Engineer: The target is the Holliday junction branch migration complex subunit RuvA from Prochlorococcus marinus.

Target sequence: MISWLKGEKVHTWKISSRKGVVLNVGGVGYEIQLLPKQIDKAEVLNEFELWIHQIDREDGTSLYGFIEVNQRDLFREIISVNGIGPQIGMAMLEEFEVPQLVNAIENKESNLLTKTQGIGKRIAERLIVELRNKLQRFTDNDKTIHENKNDIEANQFSKYIDEIYLILNSLGYVDNEIKESIKIITINEKENSLLLNSSSAEEKADLMDKHLKEILMKLSEKST

Starting binder: GIEALEREILRQIRLYAAYYRRNDEPEIPPRLAALSDRVYEYAERGRGRGEYAAFLIAAQRLLRRLQARARAQ

Computed backbone of the complex, before any changes:
């Protein structure tokens, strides 16, 4: 599944109301539909990076490209709603910036959502019902959005382990080495989850440094 | 002191990892490379103070590995 591409612009294209770019990546040209408001950047830039959503159908593959990862991720949530396909999803992200669209859904502003062509009152209400409480990660304000403490605690520990994994992978360690080394953290999951949830950003960084120090010492012993 | 060196090493490792993920670039950041001389000095003196000495040895080995990876480009 293609999720991200970096390359050189070959040209831009327009077919009816759809606009996009052909991006050369390693000698392969990818046809990618963009938001109309983003095409101006594509016309003046020679190289850029796009977050991709790939849709496979019997008659071919379609690539939808976004400059920001939050746009791509919100697009995925929007088109998951029954009655909303990719073209309507693109039209919504053309009409609204990510924060505006999230706020409209969370505040049940169905009249605002119907400003997008192809979205009537029934679809707007379905979008609000199905996506409400699923868009917290798009707000950047943990304090005002997180209402389910148990889900938040489990999610924070999982993200913490993922970050440590990514750090170790970047340092050249392989999957099996990493999985074994992080057991010193996961064996104490309850305690570490509590510390993460009660800690400031500075305290979380100190905890990560402590764990990385222990892990790196363990990995050094094994590799000698 | 040695605690400040350990903290800086860990901070630079986290910065390097974030940089590497975005760029897949093998070069060692200058600040991390500069720390290798200090790490080597402490490790060679045989500071021998339990956990602190063990981490400095681990850091020295890691820095050498990363430098070798950058040169293999």
């Amino acid at each position: 599944m293609i999720s991200w591409l970096k390359g050189e612009k070959v040209h831009t294209w327009k077919i009816s109301s759809r606009k996009g770019v052909v991006l050369n990546v390693g000698g392969v040209g990818y046809e990618i539909q963009l938001l109309p408001k983003q095409i101006d950047k594509a016309e003046v830039l020679n190289e850029f990076e796009l977050w991709i959503h790939q849709i496979d159908r019997e008659d071919g593959t379609s690539l939808y490209g976004f400059i920001e990862v939050n746009q791509r991720d919100l697009f995925r949530e929007i088109i998951s709603v029954n009655g909303i396909g990719p073209q309507i999803g693109m039209a919504m992200l053309e009409e609204f910036e990510v924060p505006q669209l999230v706020n409209a859904i969370e505040n049940k502003e169905s009249n605002l959502l119907t400003k997008t062509q192809g979205i009537g009152k029934r679809i707007a209400e379905r979008l609000i019902v199905e996506l409400r409480n699923k868009l917290q990660r798009f707000t950047d304000n943990d304090k005002t959005i997180h209402e389910n403490k148990n889900d938040i605690e489990a999610n924070q520990f999982s993200k913490y382990i993922d970050e440590i994994y990514l750090i170790l992978n970047s340092l050249g360690y392989v999957d099996n080495e990493i999985k074994e080394s992080i057991k010193i953290i996961t064996i104490n999951e309850k305690e570490n989850s509590l510390l993460l949830n009660s800690s400031s950003a500075e305290e979380k960084a100190d905890l990560m440094d402590k764990h990385l120090k222990e892990i790196l010492m363990k990995l050094s012993e094994k590799s000698t | 002191g040695i605690e400040a060196l350990e903290r800086e090493i860990l901070r630079q490792i986290r910065l390097y990892a974030a940089y590497y993920r975005r760029n897949d670039e093998p070069e060692i950041p200058p600040r991390l490379a500069a720390l290798s001389d200090r790490v080597y000095e402490y490790a060679e003196r045989g500071r021998g103070r339990g956990e602190y000495a063990a981490f400095l040895i681990a850091a020295q080995r890691l820095l050498r590995r990363l430098q070798a990876r950058a040169r293999a480009q």

Analyst: All structures and effects here are computed rather than measured, with each outcome drawn from comparing predicted interfaces.

Engineer: What does G46T do in the binder's second helix?

Analyst: It makes no appreciable predicted difference, so the starting design remains the incumbent. Neither glycine nor threonine keeps a contact with the target, which may be why the added side chain matters little.

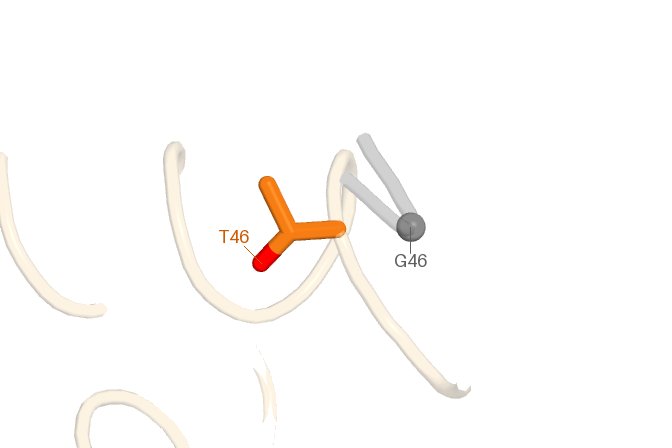
G46T, with the old residue gray and the new orange; target residues, blue in close-ups, are too distant to appear here. Only one of the repeated predictions is pictured each time, with dashes for its possible hydrogen bonds; the discussion ignores those that don't recur across predictions.

Engineer: And L66M, in the third helix?

Analyst: That variant underperforms in silico, and leucine stays. Both side chains rest against target L171. Flexible methionine may fit that hydrophobic spot less firmly, though the unchanged partner leaves the cause uncertain.

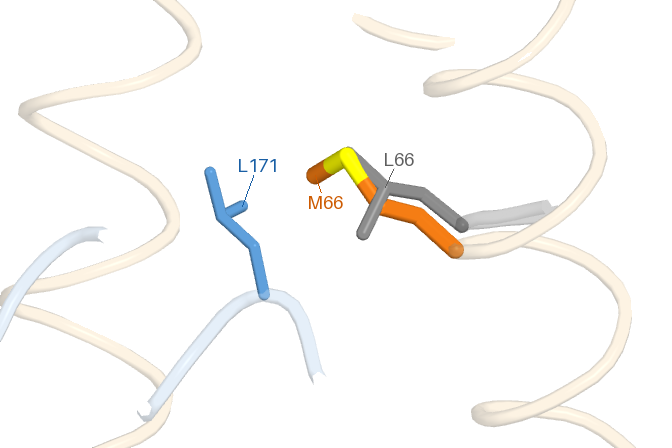
L66M beside target L171.

Engineer: How does R61Q fare, on the same helix?

Analyst: It comes out level with the incumbent and is not kept. Glutamine hydrogen-bonds to target S220 as arginine does, so the positive charge seems dispensable in this design.

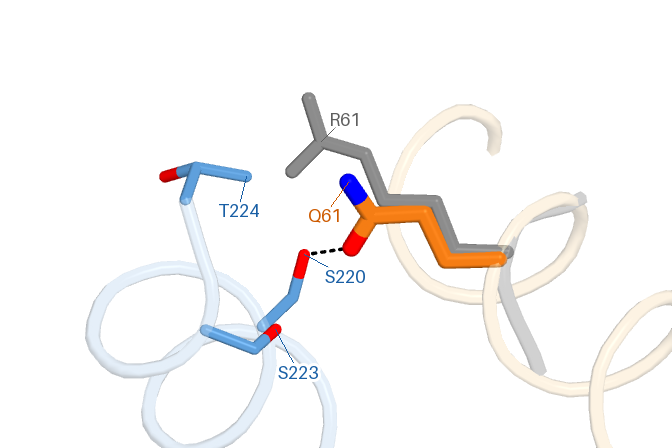
R61Q with target S220, S223 and T224.

Engineer: What about Y19A, in the first helix?

Analyst: A slight predicted gain, making this the incumbent. The swap trades a large aromatic ring for a small residue that favors helices. Neither engages the target steadily, so any benefit is probably indirect, perhaps through the helix itself.

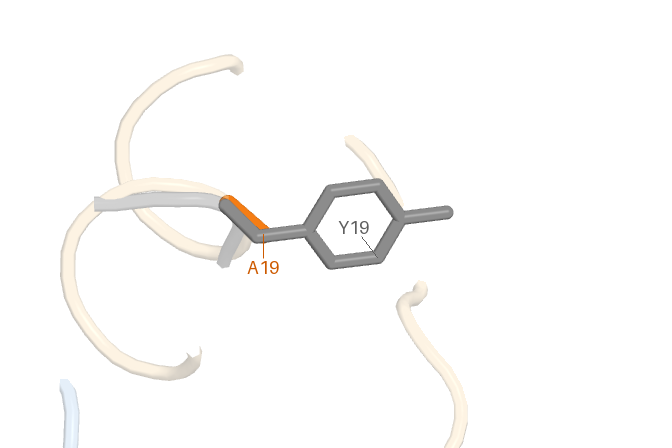
Y19A, with no target residue near enough to draw.

Engineer: What comes of V39I, in the second helix?

Analyst: It slightly outperforms the incumbent in silico and is carried forward with Y19A. Neither residue has a lasting target contact. Isoleucine's extra carbon might improve the binder's internal packing. Binder D24 also gains a hydrogen bond to target N82, although that need not be the cause.

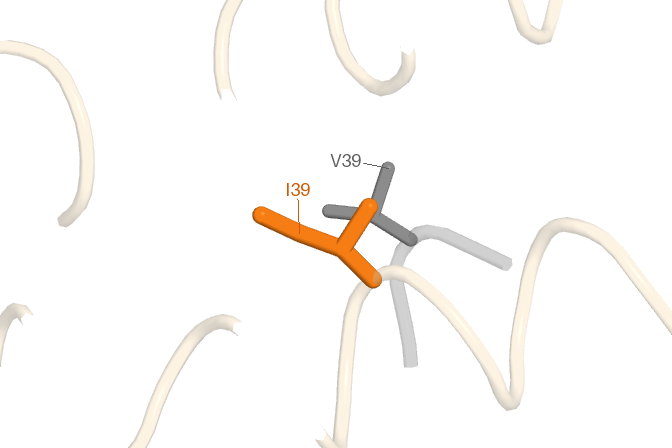
V39I, with no target residue in range.

Engineer: Back in the third helix, what does R61M do?

Analyst: The prediction is essentially unchanged, so arginine stays. Its hydrogen bonds to target S220, including one to the backbone, give way to methionine lying against target S220 and T224. That packing may make up for the polar bonds.

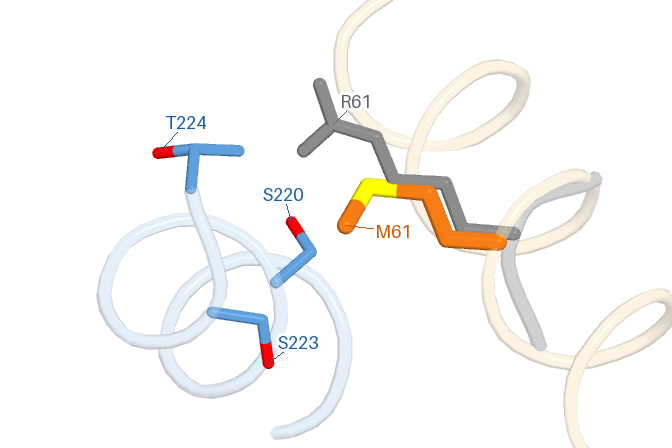
R61M alongside target S220, S223 and T224.

Engineer: And D24Q, in the loop after the first helix?

Analyst: Neither a predicted gain nor a loss, and the incumbent stands. Aspartate's hydrogen bond to target N82 disappears, while glutamine only grazes N82 and G83. This suggests the bond contributes little.

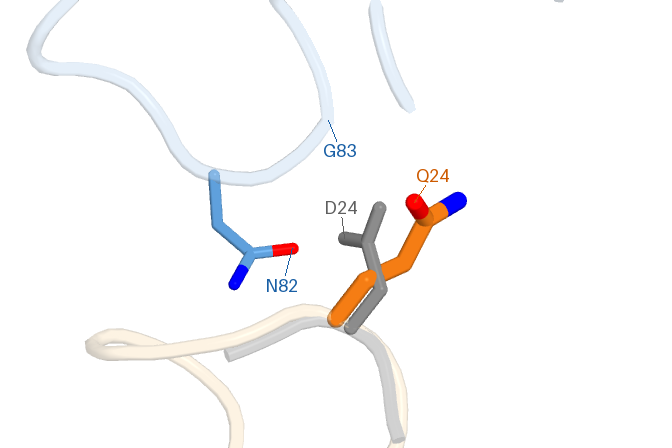
D24Q near target N82 and G83.

Engineer: What happens next door with N23G?

Analyst: The swap is predicted to destabilize the complex and is dropped. Asparagine merely brushes target N82, and glycine holds no contact. However, binder R21 loses salt bridges to target E130 and E163. Glycine may loosen the loop and shift the end of the first helix.

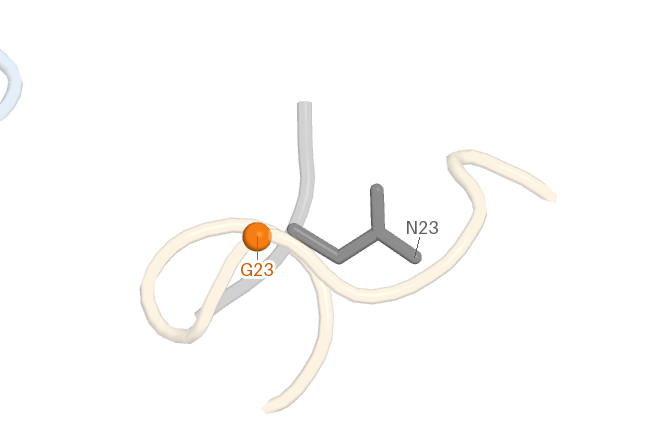
N23G, with no target residue close enough to show.

Engineer: How about L10Y, in the first helix?

Analyst: A large predicted loss, so leucine is retained. It nestles among target D209, L212 and K213. Tyrosine reaches those and L216 too, but binder R14 loses its contact with target L212. The likely reading is that a bulky ring with a polar tip fits this site poorly and displaces its neighbors.

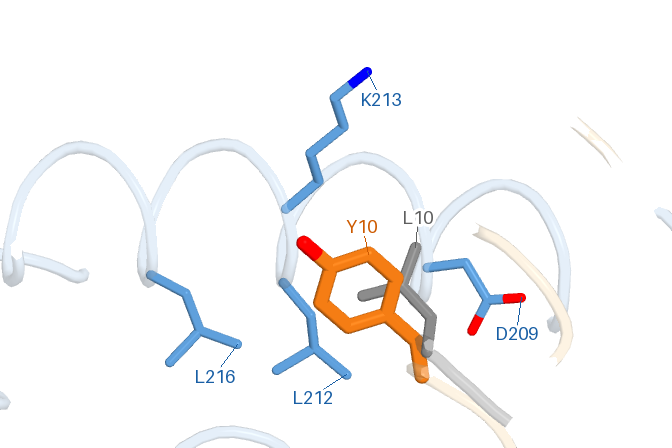
L10Y among target D209, L212, K213 and L216.

Engineer: What does R69Q do, late in the third helix?

Analyst: It underperforms the incumbent in silico and is set aside. Arginine hydrogen-bonds to the backbone of target S170, whereas the shorter glutamine only skims target L171 and G172. The swap removes a like-charge pairing with target R122, but that relief apparently does not repay the lost bond.

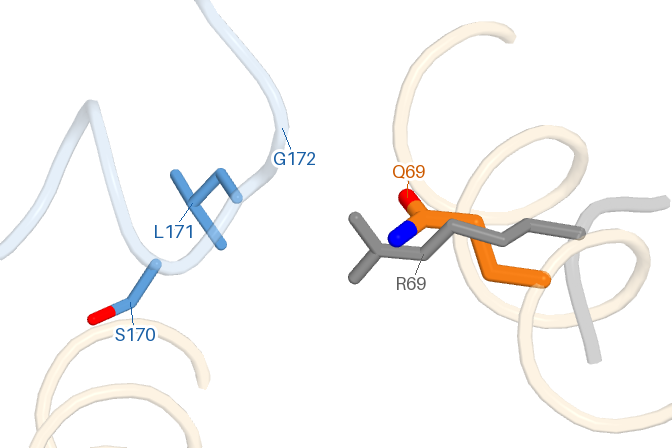
R69Q with target S170, L171 and G172.

Engineer: And P29A, early in the second helix?

Analyst: This is predicted to stabilize the complex, and it joins Y19A and V39I in the incumbent. Neither residue stays in touch with the target. Alanine supplies the backbone amide hydrogen that proline lacks and may let the helices settle differently. Binder L62 gains contact with target Y173 while polar links to target N82 and E130 vanish, so the contacts give no simple explanation.

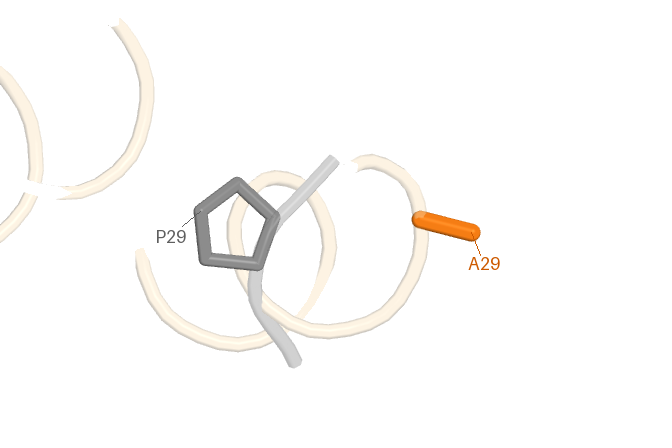
P29A, with no target residue within drawing distance.

Engineer: What is the effect of Y20F, in the first helix?

Analyst: It is neutral in silico, and tyrosine stays. Either ring leans on target S170, so the hydroxyl appears to add little.

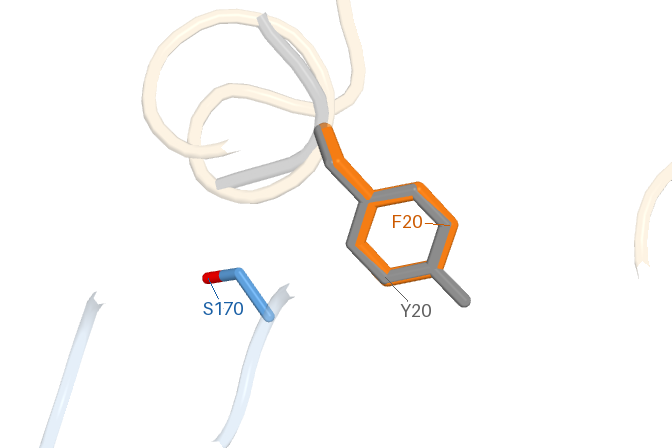
Y20F next to target S170.

Engineer: How does F55W compare, in the third helix?

Analyst: It brings a predicted loss and is not adopted. Phenylalanine lies against target K213 and M217. Tryptophan adds target L216, but binder L10 parts from target L212, and binder A58 from target M217. The larger ring may wedge the surfaces apart.

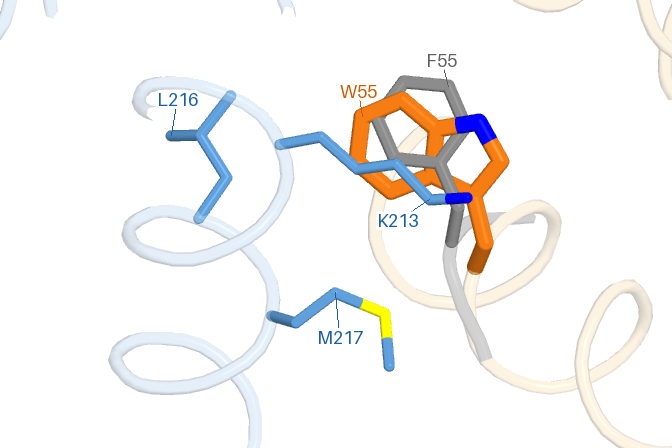
F55W against target K213, L216 and M217.

Engineer: Further along that helix, what about R65W?

Analyst: The variant roughly ties with the incumbent, which stays. Arginine lies along target Y173, while tryptophan covers target L171 and G172 instead, and binder L62 loses touch with Y173. It looks like an even exchange of contacts.

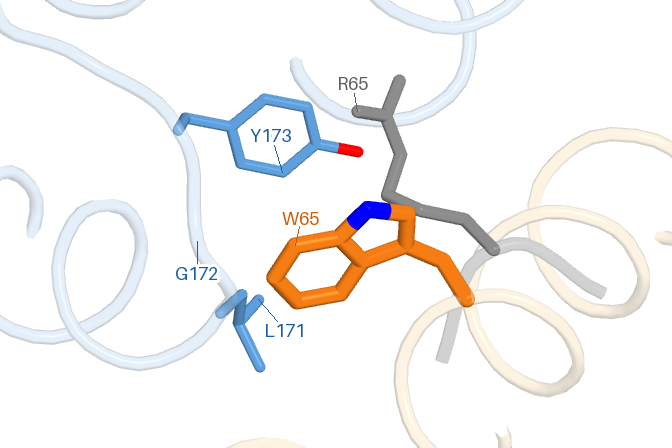
R65W with target L171, G172 and Y173.

Engineer: Returning to the first helix, what does Y20W do?

Analyst: It is predicted to destabilize the complex, so tyrosine remains. Tryptophan keeps the contact with target S170 and adds target R122, but binder R21 loses its salt bridge to target E163. Since phenylalanine is tolerated, the site may suit a single ring better than a fused pair.

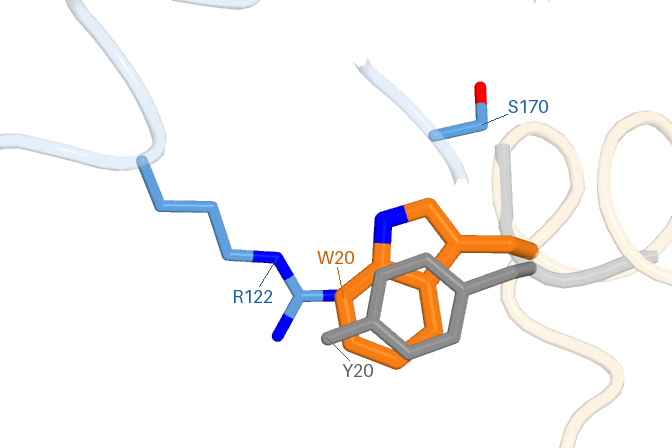
Y20W near target R122 and S170.

Engineer: And I28R, in the second helix?

Analyst: No real change is predicted, and the swap is left out. Neither side chain holds on to the target. Binder Y16 and L62 lose contact with target L171 and Y173 respectively, at no evident cost.

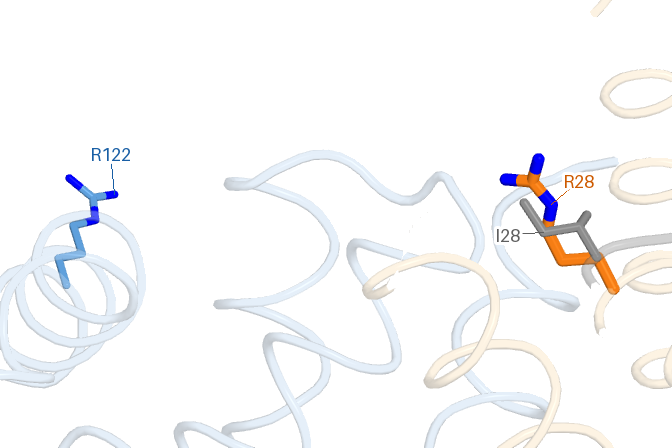
I28R with target R122.

Engineer: What does L66F give, in the third helix?

Analyst: It performs on a par with the incumbent in silico, so leucine stays. Phenylalanine meets target L171 just as leucine does. Given the predicted loss with methionine, shape or rigidity may matter here as well as hydrophobicity.

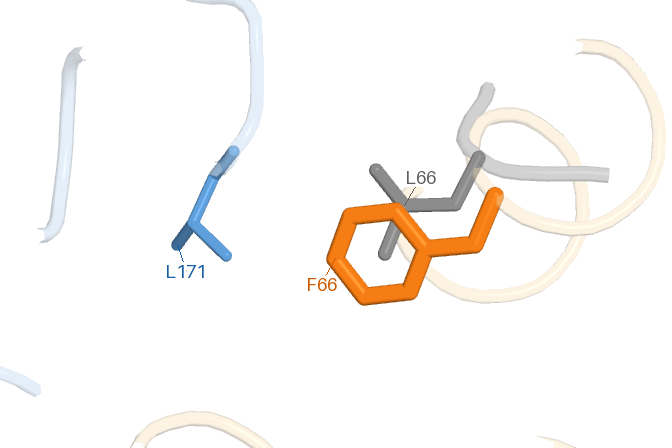
L66F beside target L171.

Engineer: How does R61Q fare on the present incumbent?

Analyst: This time it underperforms in silico, and arginine is kept. Glutamine preserves a hydrogen bond to target S220 but lacks arginine's bond to that residue's backbone. That alone is a weak explanation, because methionine makes neither and is neutral on an earlier incumbent. Binder R21 also loses its salt bridge to target E163, which may matter more. A swap's predicted effect can depend on the rest of the design.

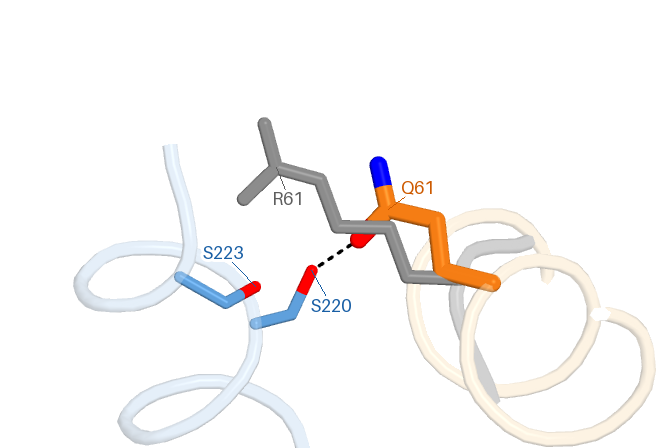
R61Q alongside target S220 and S223.

Engineer: Which design ranks best overall?

Analyst: The one carrying Y19A, P29A and V39I, which outperforms the start in silico by a wide margin and has a confidently predicted interface.

Its sequence: GIEALEREILRQIRLYAAAYRRNDEPEIAPRLAALSDRIYEYAERGRGRGEYAAFLIAAQRLLRRLQARARAQ

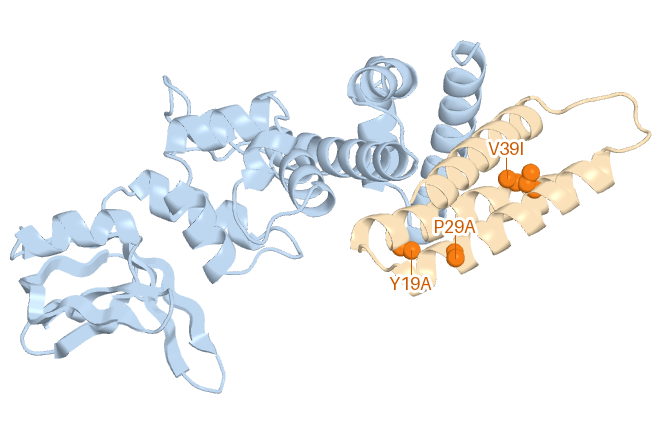
The whole final complex, with the target pale blue, the binder pale orange and the side chains from Y19A, P29A and V39I as orange spheres.

Engineer: So what does this target want from a binder?

Analyst: The predictions favor two helices presenting a hydrophobic face with polar edges. Binder L10 sits against target L212 and its neighbors, and A17 against target I167. Binder I13, Y16, L62 and L66 gather around target L171, while binder A54, F55 and A58 meet target M217. Around them, binder E6, R14 and R21 form salt bridges with target K213, D209 and E163 respectively, and binder R61 and R69 hydrogen-bond to target S220 and S170.

Among the binder side chains compared, the predictions favor leucine at 10, phenylalanine at 55, a single aromatic ring at 20, leucine or phenylalanine at 66, and arginine at 69. Position 61 accepts arginine or methionine, and 65 arginine or tryptophan. They disfavor extra bulk at 10, 20 and 55, glycine at loop position 23, methionine at 66, and glutamine at 69 or, depending on the background, 61. The predicted gains all come from residues without steady target contacts, so the favored approach is to preserve the contacting face and refine the helices that support it.